Design review of a minibinder against Tritrichomonas hypoxanthine-guanine-xanthine phosphoribosyltransferase

The target is hypoxanthine-guanine-xanthine phosphoribosyltransferase, a purine salvage enzyme from the parasite Tritrichomonas.

Target sequence: MTETPMMDDLERVLYNQDDIQKRIRELAAELTEFYEDKNPVMICVLTGAVFFYTDLLKHLDFQLEPDYIICSSYSGTKSTGNLTISKDLKTNIEGRHVLVVEDIIDTGLTMYQLLNNLQMRKPASLKVCTLCDKDIGKKAYDVPIDYCGFVVENRYIIGYGFDFHNKYRNLPVIGILKESVYT

The site spans helix, strand and loop. A helical stretch of the target presents Val50, Phe51, Thr54, Asp55, Leu57 and Lys58, with Leu46 and Thr47 in the preceding loop. Strands contribute Asp67, Tyr68, Ile70, Ser86 and Lys87, and other loops add Lys90, Arg169, Asn170 and Pro172.

Starting binder sequence: SELEERADEFVEEMIRLLSRIPAYDPELRALAMALADIVERLEGADEESEEELEEALDDLKDEFERYLERNR

Here is the predicted structure of the unmutated complex.
């Protein structure tokens, strides 16, 4: 990795590339214990999760079916209170073992609504893997997180797919954005 | 729409490629994030924005094809 001006905007690096990849290998081992004989549908929740999802899949040495979904509980900056699915799964998940892969769970609203939607499709199992769980105290929505990479501070997190105004996603680290950038 | 279907096929192709390469590839990851951004912005786009997004998708596909040629 080359030095870039983007690194100057970090208050602190939380996890470097080696930290992230080590944790992903650990998560992959845990997933393998449960899924190796189940041919799961592994759902990437776009946009930010793509780096985590694809790095995770590299370590899964069992039959699985990748898929992805695009959904939102917001219109613009305002929560609509309802889930909007702009791109739905290609796979019929009835009777299938399903893992939803997300980059971060903040309030839990979108994941809560997505899980309710997917549960109605009658999968054999439905679990959640997130790279980051944001420590915001009591979450507004109680989402069971079955596999969690890191618990992170309630700060602006950037890098490794995480953005601020669509910037910093390509940094190979996870870090905290300096307050001076957004104040 | 046809634009959304094109973007979906491109996303599927990108995910398959990213899942198979063994090494960190910042160029490919940047292409993937640009594509994901276009797909996200297509949600709720009006007709004028769709034209801009279609041009962006075409440019990105050309860039991706050049990437594939360099890495055969």
């Amino acid at each position: 990795m080359t030095e870039t001006p983007m690194m100057d905007d970090l208050e602190r690096v939380l996890y470097n590339q080696d930290d992230i990849q080590k944790r992903i290998r650990e998560l992959a081992a845990e997933l393998t214990e449960f899924y190796e004989d189940k041919n799961p549908v592994m759902i990437c929740v776009l946009t930010g999760a793509v780096f985590f999802y694809t790095d995770l899949l590299k370590h899964l040495d069992f039959q699985l079916e990748p898929d992805y979904i695009i959904c939102s509980s917001y219109s613009g900056t305002k929560s609509t209170g309802n889930l909007t699915i702009s791109k739905d799964l290609k796979t019929n998940i009835e009777g299938r073992h399903v893992l939803v892969v997300e980059d971060i769970i903040d309030t839990g609203l979108t994941m809560y609504q997505l899980l309710n939607n997917l549960q109605m499709r009658k999968p054999a199992s439905l679990k959640v893997c997130t790279l980051c769980d944001k420590d915001i105290g009591k979450k507004a929505y109680d989402v069971p997180i079955d596999y969690c990479g890191f618990v992170v501070e309630n700060r602006y997190i950037i890098g490794y797919g995480f953005d601020f105004h669509n910037k910093y996603r390509n940094l190979p680290v996870i870090g905290i954005l300096k307050e001076s950038v957004y104040t | 729409s046809e634009l959304e279907e094109r973007a979906d096929e491109f996303v599927e192709e990108m995910i398959r490629l990213l899942s198979r390469i063994p090494a960190y590839d910042p160029e490919l990851r940047a292409l993937a994030m640009a594509l994901a951004d276009i797909v996200e912005r297509l949600e709720g786009a009006d007709e004028e924005s769709e034209e801009e997004l279609e041009e962006a998708l075409d440019d990105l596909k050309d860039e991706f094809e050049r990437y594939l040629e360099r890495n055969r």

The binder is a helical design of 72 residues that initially cannot be placed reliably on the target. Every structure and every verdict on binding here is computed, not measured. Each variant is built on the current lead and compared with it.

The first variant modifies the binder through S19V, and its predicted affinity rises. The new valine, in helix 1, rests against target Thr54 and Leu57. Replacing a small hydroxyl side chain with a branched nonpolar one plausibly gives the binder a foothold on this helix, although there is no dependable serine pose for comparison. S19V is carried forward.

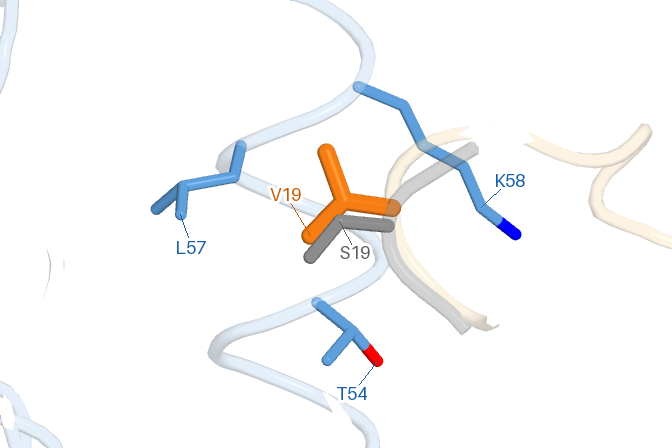
S19V is shown with target Thr54, Leu57 and Lys58, with the old side chain in gray, the new one in orange and target residues in blue. Each close-up shows one of several predicted models, with close polar atoms joined by dashes; the text follows the consensus of the predictions, so the two can differ.

The L18I/Y24F/R29L variant is predicted to leave the binder far less able to bind. In the current lead, binder Leu18 lies against target Thr54, while binder Arg29 lies on Phe51 and forms a salt bridge with Asp55, despite the like charge of nearby Lys58. Binder Tyr24 has no steady partner. The variant has no reliable pose. Losing the salt bridge or reshaping position 18 could be responsible, but neither is isolated, and the current lead stands.

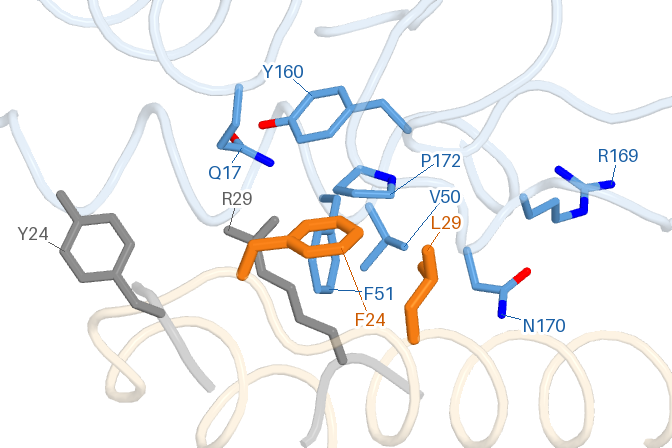
R29L and Y24F are shown with target residues including Phe51, Tyr160, Asn170 and Pro172.

For M33I, predicted affinity is essentially flat. Either side chain at this helix 2 position contacts target Phe51 and Arg169. Elsewhere, binder Ile21 and Tyr24 gain hydrogen bonds to target Lys58 and Asn170, while binder Asp37 and Glu40 lose polar links to Asn166 and Arg169. These shifts may cancel, and the variant is not adopted.

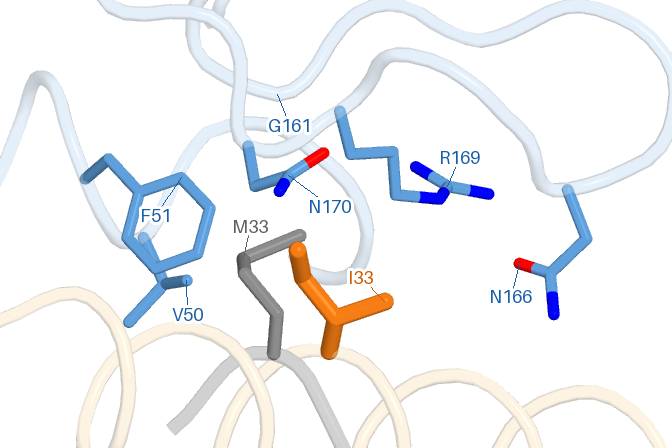
M33I is shown with target residues including Val50, Phe51, Asn166 and Arg169.

Introducing L18K/V19T/V39L sharply lowers predicted affinity. Binder Leu18 and Val19 normally cover target Thr54, with Val19 also reaching Leu57, and binder Val39 meets Ile70. The variant cannot be placed with confidence. Putting a charge and a hydroxyl into a nonpolar contact is a likely cause, though V39L may contribute. None of the three is kept.

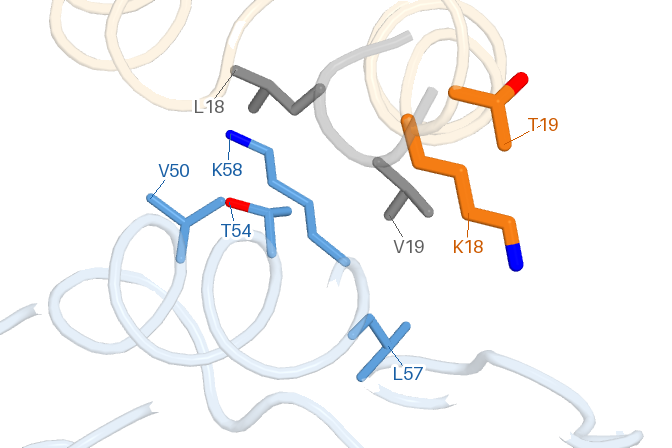
L18K and V19T are laid onto the earlier design's pose beside target Val50, Thr54, Leu57 and Lys58.

When the binder is modified through D59E, its modelled affinity holds about steady. Neither acid at this helix 3 position has a lasting contact with the target. A salt bridge appears between binder Asp8 and target Lys90, with no evident link to the substitution. The current lead is unchanged.

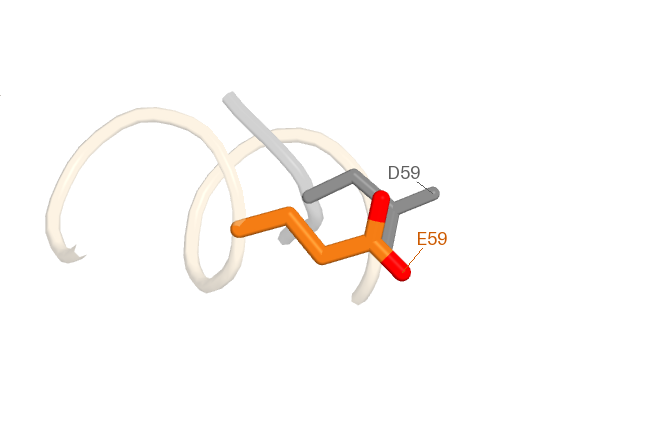
D59E is shown with no target residue close enough to be drawn.

The E12F variant is expected to leave the binder far better able to bind. Glu12, in helix 1, lies against target Tyr68 and Lys90 and pairs with the lysine's charge. Phenylalanine keeps both neighbours and adds Asp67, while binder Asp8 takes up a salt bridge to Lys90. Binder Ile15 and Val19 also gain contact with target Tyr53 and Lys58, although the polar links from binder Asp37 and Glu40 disappear. A ring probably covers the tyrosine and the lysine's hydrocarbon stem better than a carboxylate does. E12F joins the current lead.

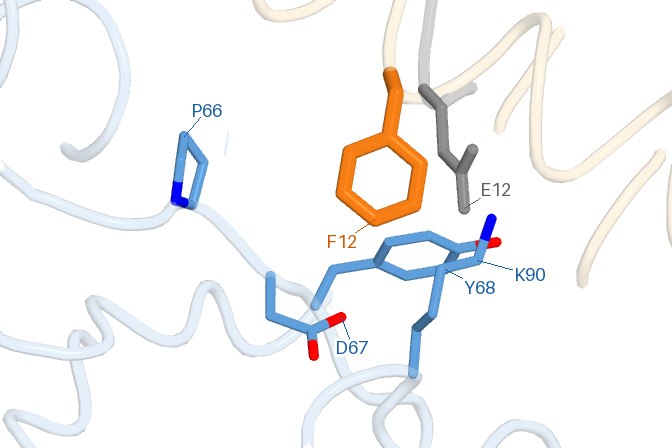
E12F is shown with target Pro66, Asp67, Tyr68 and Lys90.

For F12N/L18H/R29F, predicted affinity is far down, and no dependable pose remains. The variant removes the ring on target Tyr68, puts a more polar residue at target Thr54, and gives up the arginine that touches target Phe51 and Tyr160 and pairs with Asp55. Any of these could matter, and all are discarded.

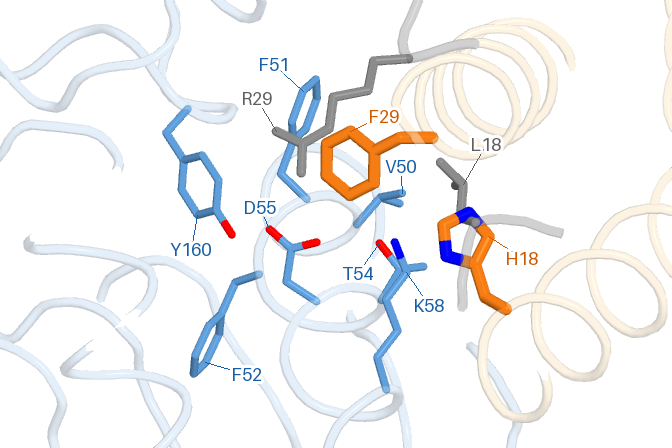
R29F and L18H are shown with target residues including Phe51, Thr54, Asp55 and Tyr160.

Introducing M33I, now alongside Phe12, raises predicted affinity. Isoleucine retains the methionine's contacts with target Phe51 and Arg169 and drops the one with Thr47, so the contacts do not explain the gain. The same substitution is neutral before E12F, which suggests that its value depends on the rest of the interface. This time it is carried forward.

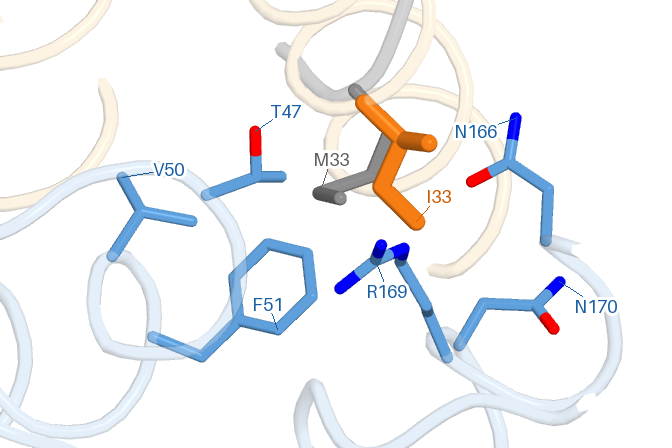
M33I is shown with target residues including Thr47, Phe51, Arg169 and Asn170.

With the binder modified through L18Q, computed affinity falls steeply. Glutamine still touches target Thr54 and even donates or accepts a hydrogen bond there. However, binder Val19 loses contact with Thr54 and Lys58, and binder Tyr24 loses its bond to the Asn170 backbone. A new bond from binder Glu40 to target Thr47 does not rescue the variant. The patch seems to favor nonpolar coverage over a polar partner, and Leu18 stays.

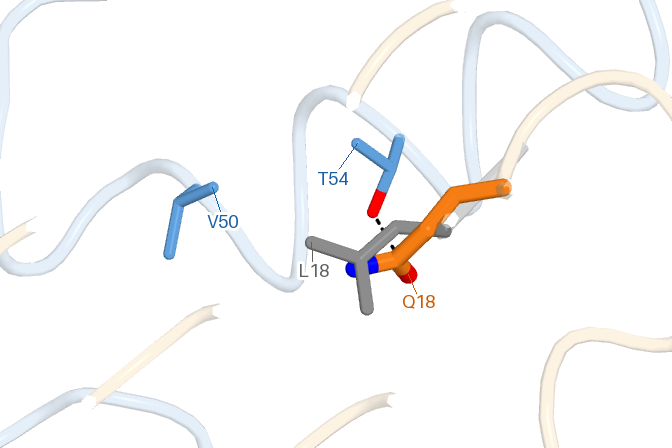
L18Q is shown with target Val50 and Thr54.

The Y24F/P26I/A36L variant is predicted to bind better. In the binder's loop, Phe24 stays on target Pro172 but lacks the tyrosine's hydrogen bond to Asn170, a residue that the new Ile26 only grazes. In helix 2, Ala36 reaches just target Thr47, whereas leucine spans Leu46, Thr47 and Val50. That wider nonpolar contact is a plausible source of the gain, though it is not tested alone. Binder Val39 and Glu40 ease away from target Ile70. All three substitutions enter the current lead.

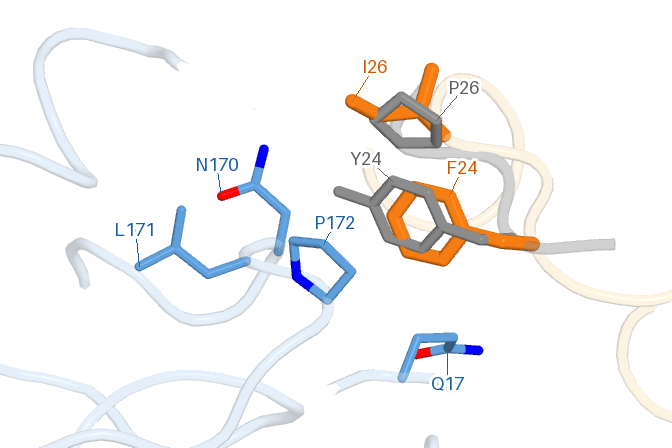
Y24F and P26I are shown with target Gln17, Asn170, Leu171 and Pro172.

For L18A, modelled affinity is down by a wide margin. Alanine still touches target Thr54, but binder Val19 again loses that contact, even as binder Ile15 gains one with Tyr53. Taken with the glutamine result, this suggests that position 18 needs bulk as well as nonpolar character, perhaps partly to seat its neighbour. Leucine is retained.

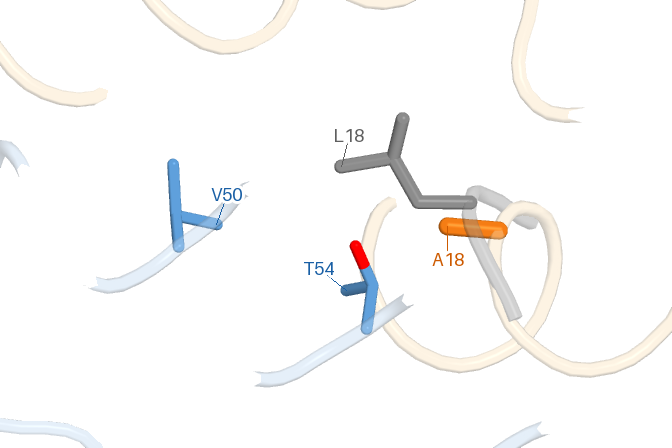
L18A is shown with target Val50 and Thr54.

Introducing L18A/A32M/E43L lowers predicted affinity. Ala18 remains on target Thr54, and Met32 reaches target Val50 and Phe51 where alanine only brushes Phe51. Leu43 gives up the glutamate's hydrogen bond to target Ser86 while touching both Ser86 and Ile70, and binder Val19 loses Lys58. The decline is milder than with L18A alone, so the helix 2 pair may partly compensate. The current lead stands.

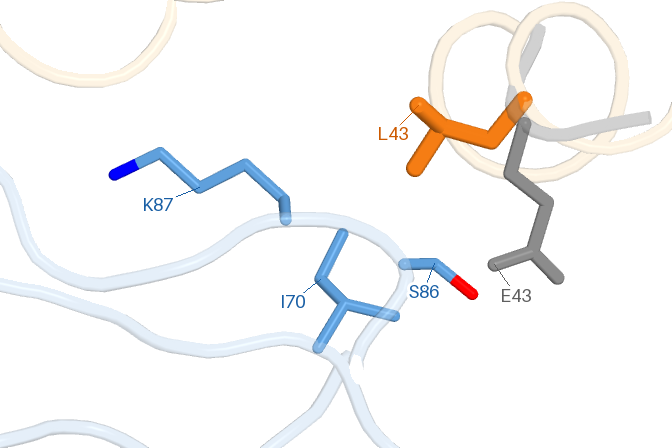
E43L is shown with target Ile70, Ser86 and Lys87.

The binder is next modified through D8F/F12K/V39W, and its expected affinity falls. Phe8 touches target Tyr68 and Lys90 but cannot supply the aspartate's hydrogen bond to Tyr68 or its salt bridges to Lys87 and Lys90. Lys12 has no steady contact, possibly because target Lys90 repels it, and binder Val11 leaves Tyr68. Trp39 gains target Leu46, Ile70 and Lys87, and binder Glu4 and Ile15 find new partners, but these additions apparently do not cover the losses. The variant is set aside.

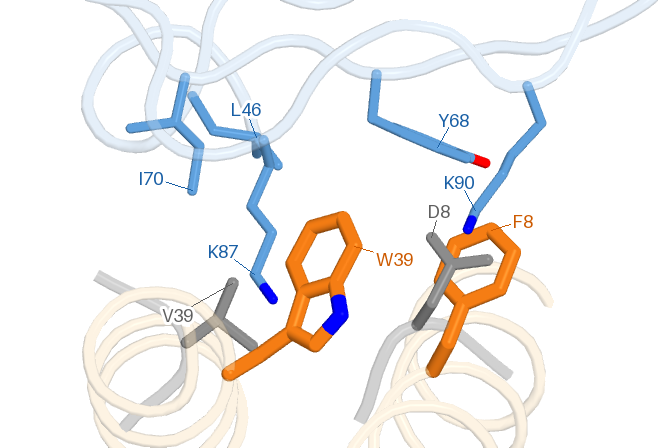
D8F and V39W are shown with target Leu46, Tyr68, Ile70, Lys87 and Lys90.

The F24Y variant is predicted to leave the binder about as able to bind as before. The ring exchanges target Pro172 for Gln17 and Gln21. The hydroxyl therefore seems to matter little, which points to A36L, P26I or both as the source of the earlier gain. Phe24 remains.

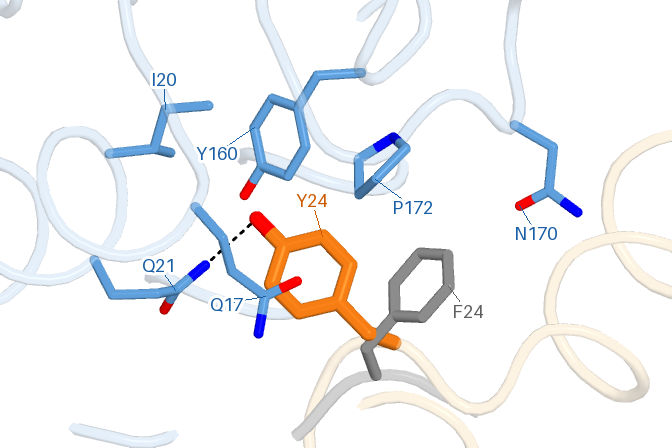
F24Y is shown with target residues including Gln17, Gln21, Asn170 and Pro172.

For A7V, computed affinity is roughly flat. Neither side chain at this helix 1 position steadily touches the target. Binder Ala32 gains contact with target Phe51, and binder Glu40 with Thr47 and Arg169, without a clear benefit. The substitution is not kept.

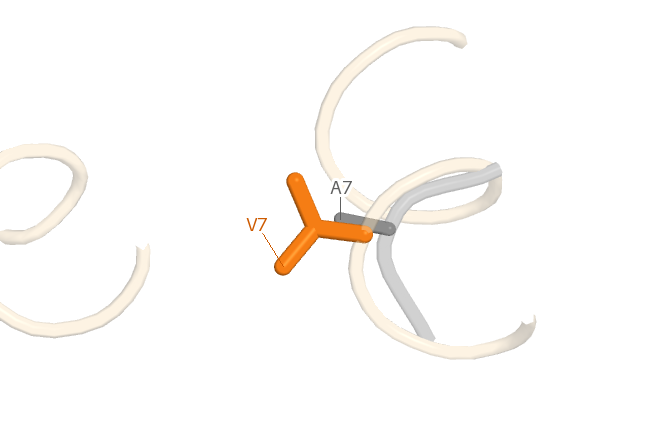
A7V is shown with no target residue near enough to be drawn.

The best design overall carries E12F/S19V/Y24F/P26I/M33I/A36L. It has a confidently modelled interface and is predicted to bind far better than the starting design.

Final binder sequence: SELEERADEFVFEMIRLLVRIPAFDIELRALAIALLDIVERLEGADEESEEELEEALDDLKDEFERYLERNR

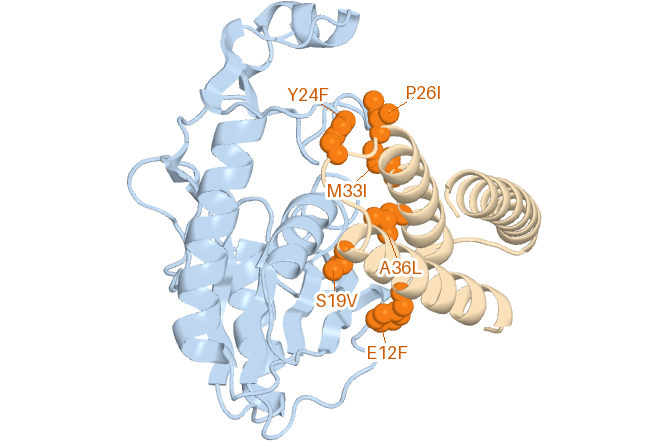
The final complex is shown with the target in pale blue, the binder in pale orange and the side chains that differ from the start as orange spheres.

The predictions favor a nonpolar face across binder helices 1 and 2, supported by matched charges. On helix 1, that means phenylalanine at 12 against target Tyr68 and Lys90, leucine at 18 on Thr54, and valine at 19 on Thr54, Leu57 and Lys58. Single substitutions support each of these choices. On helix 2, isoleucine at 33 against target Phe51 and Arg169 is favored once Phe12 is present, and leucine at 36 over Leu46, Thr47 and Val50 has less direct support. Loop position 24 accepts either phenylalanine or tyrosine.

The favored design also keeps binder Asp8 paired with target Lys87 and Lys90, binder Arg29 with target Asp55, and binder Glu43 with target Ser86, although these are only ever replaced in combination with other substitutions. The predictions argue most clearly against a small or polar residue at 18, and they also disfavor the variants with polar residues at 12 or 19. The conservative substitutions at 7 and 59, which lack steady target contact, offer no predicted gain.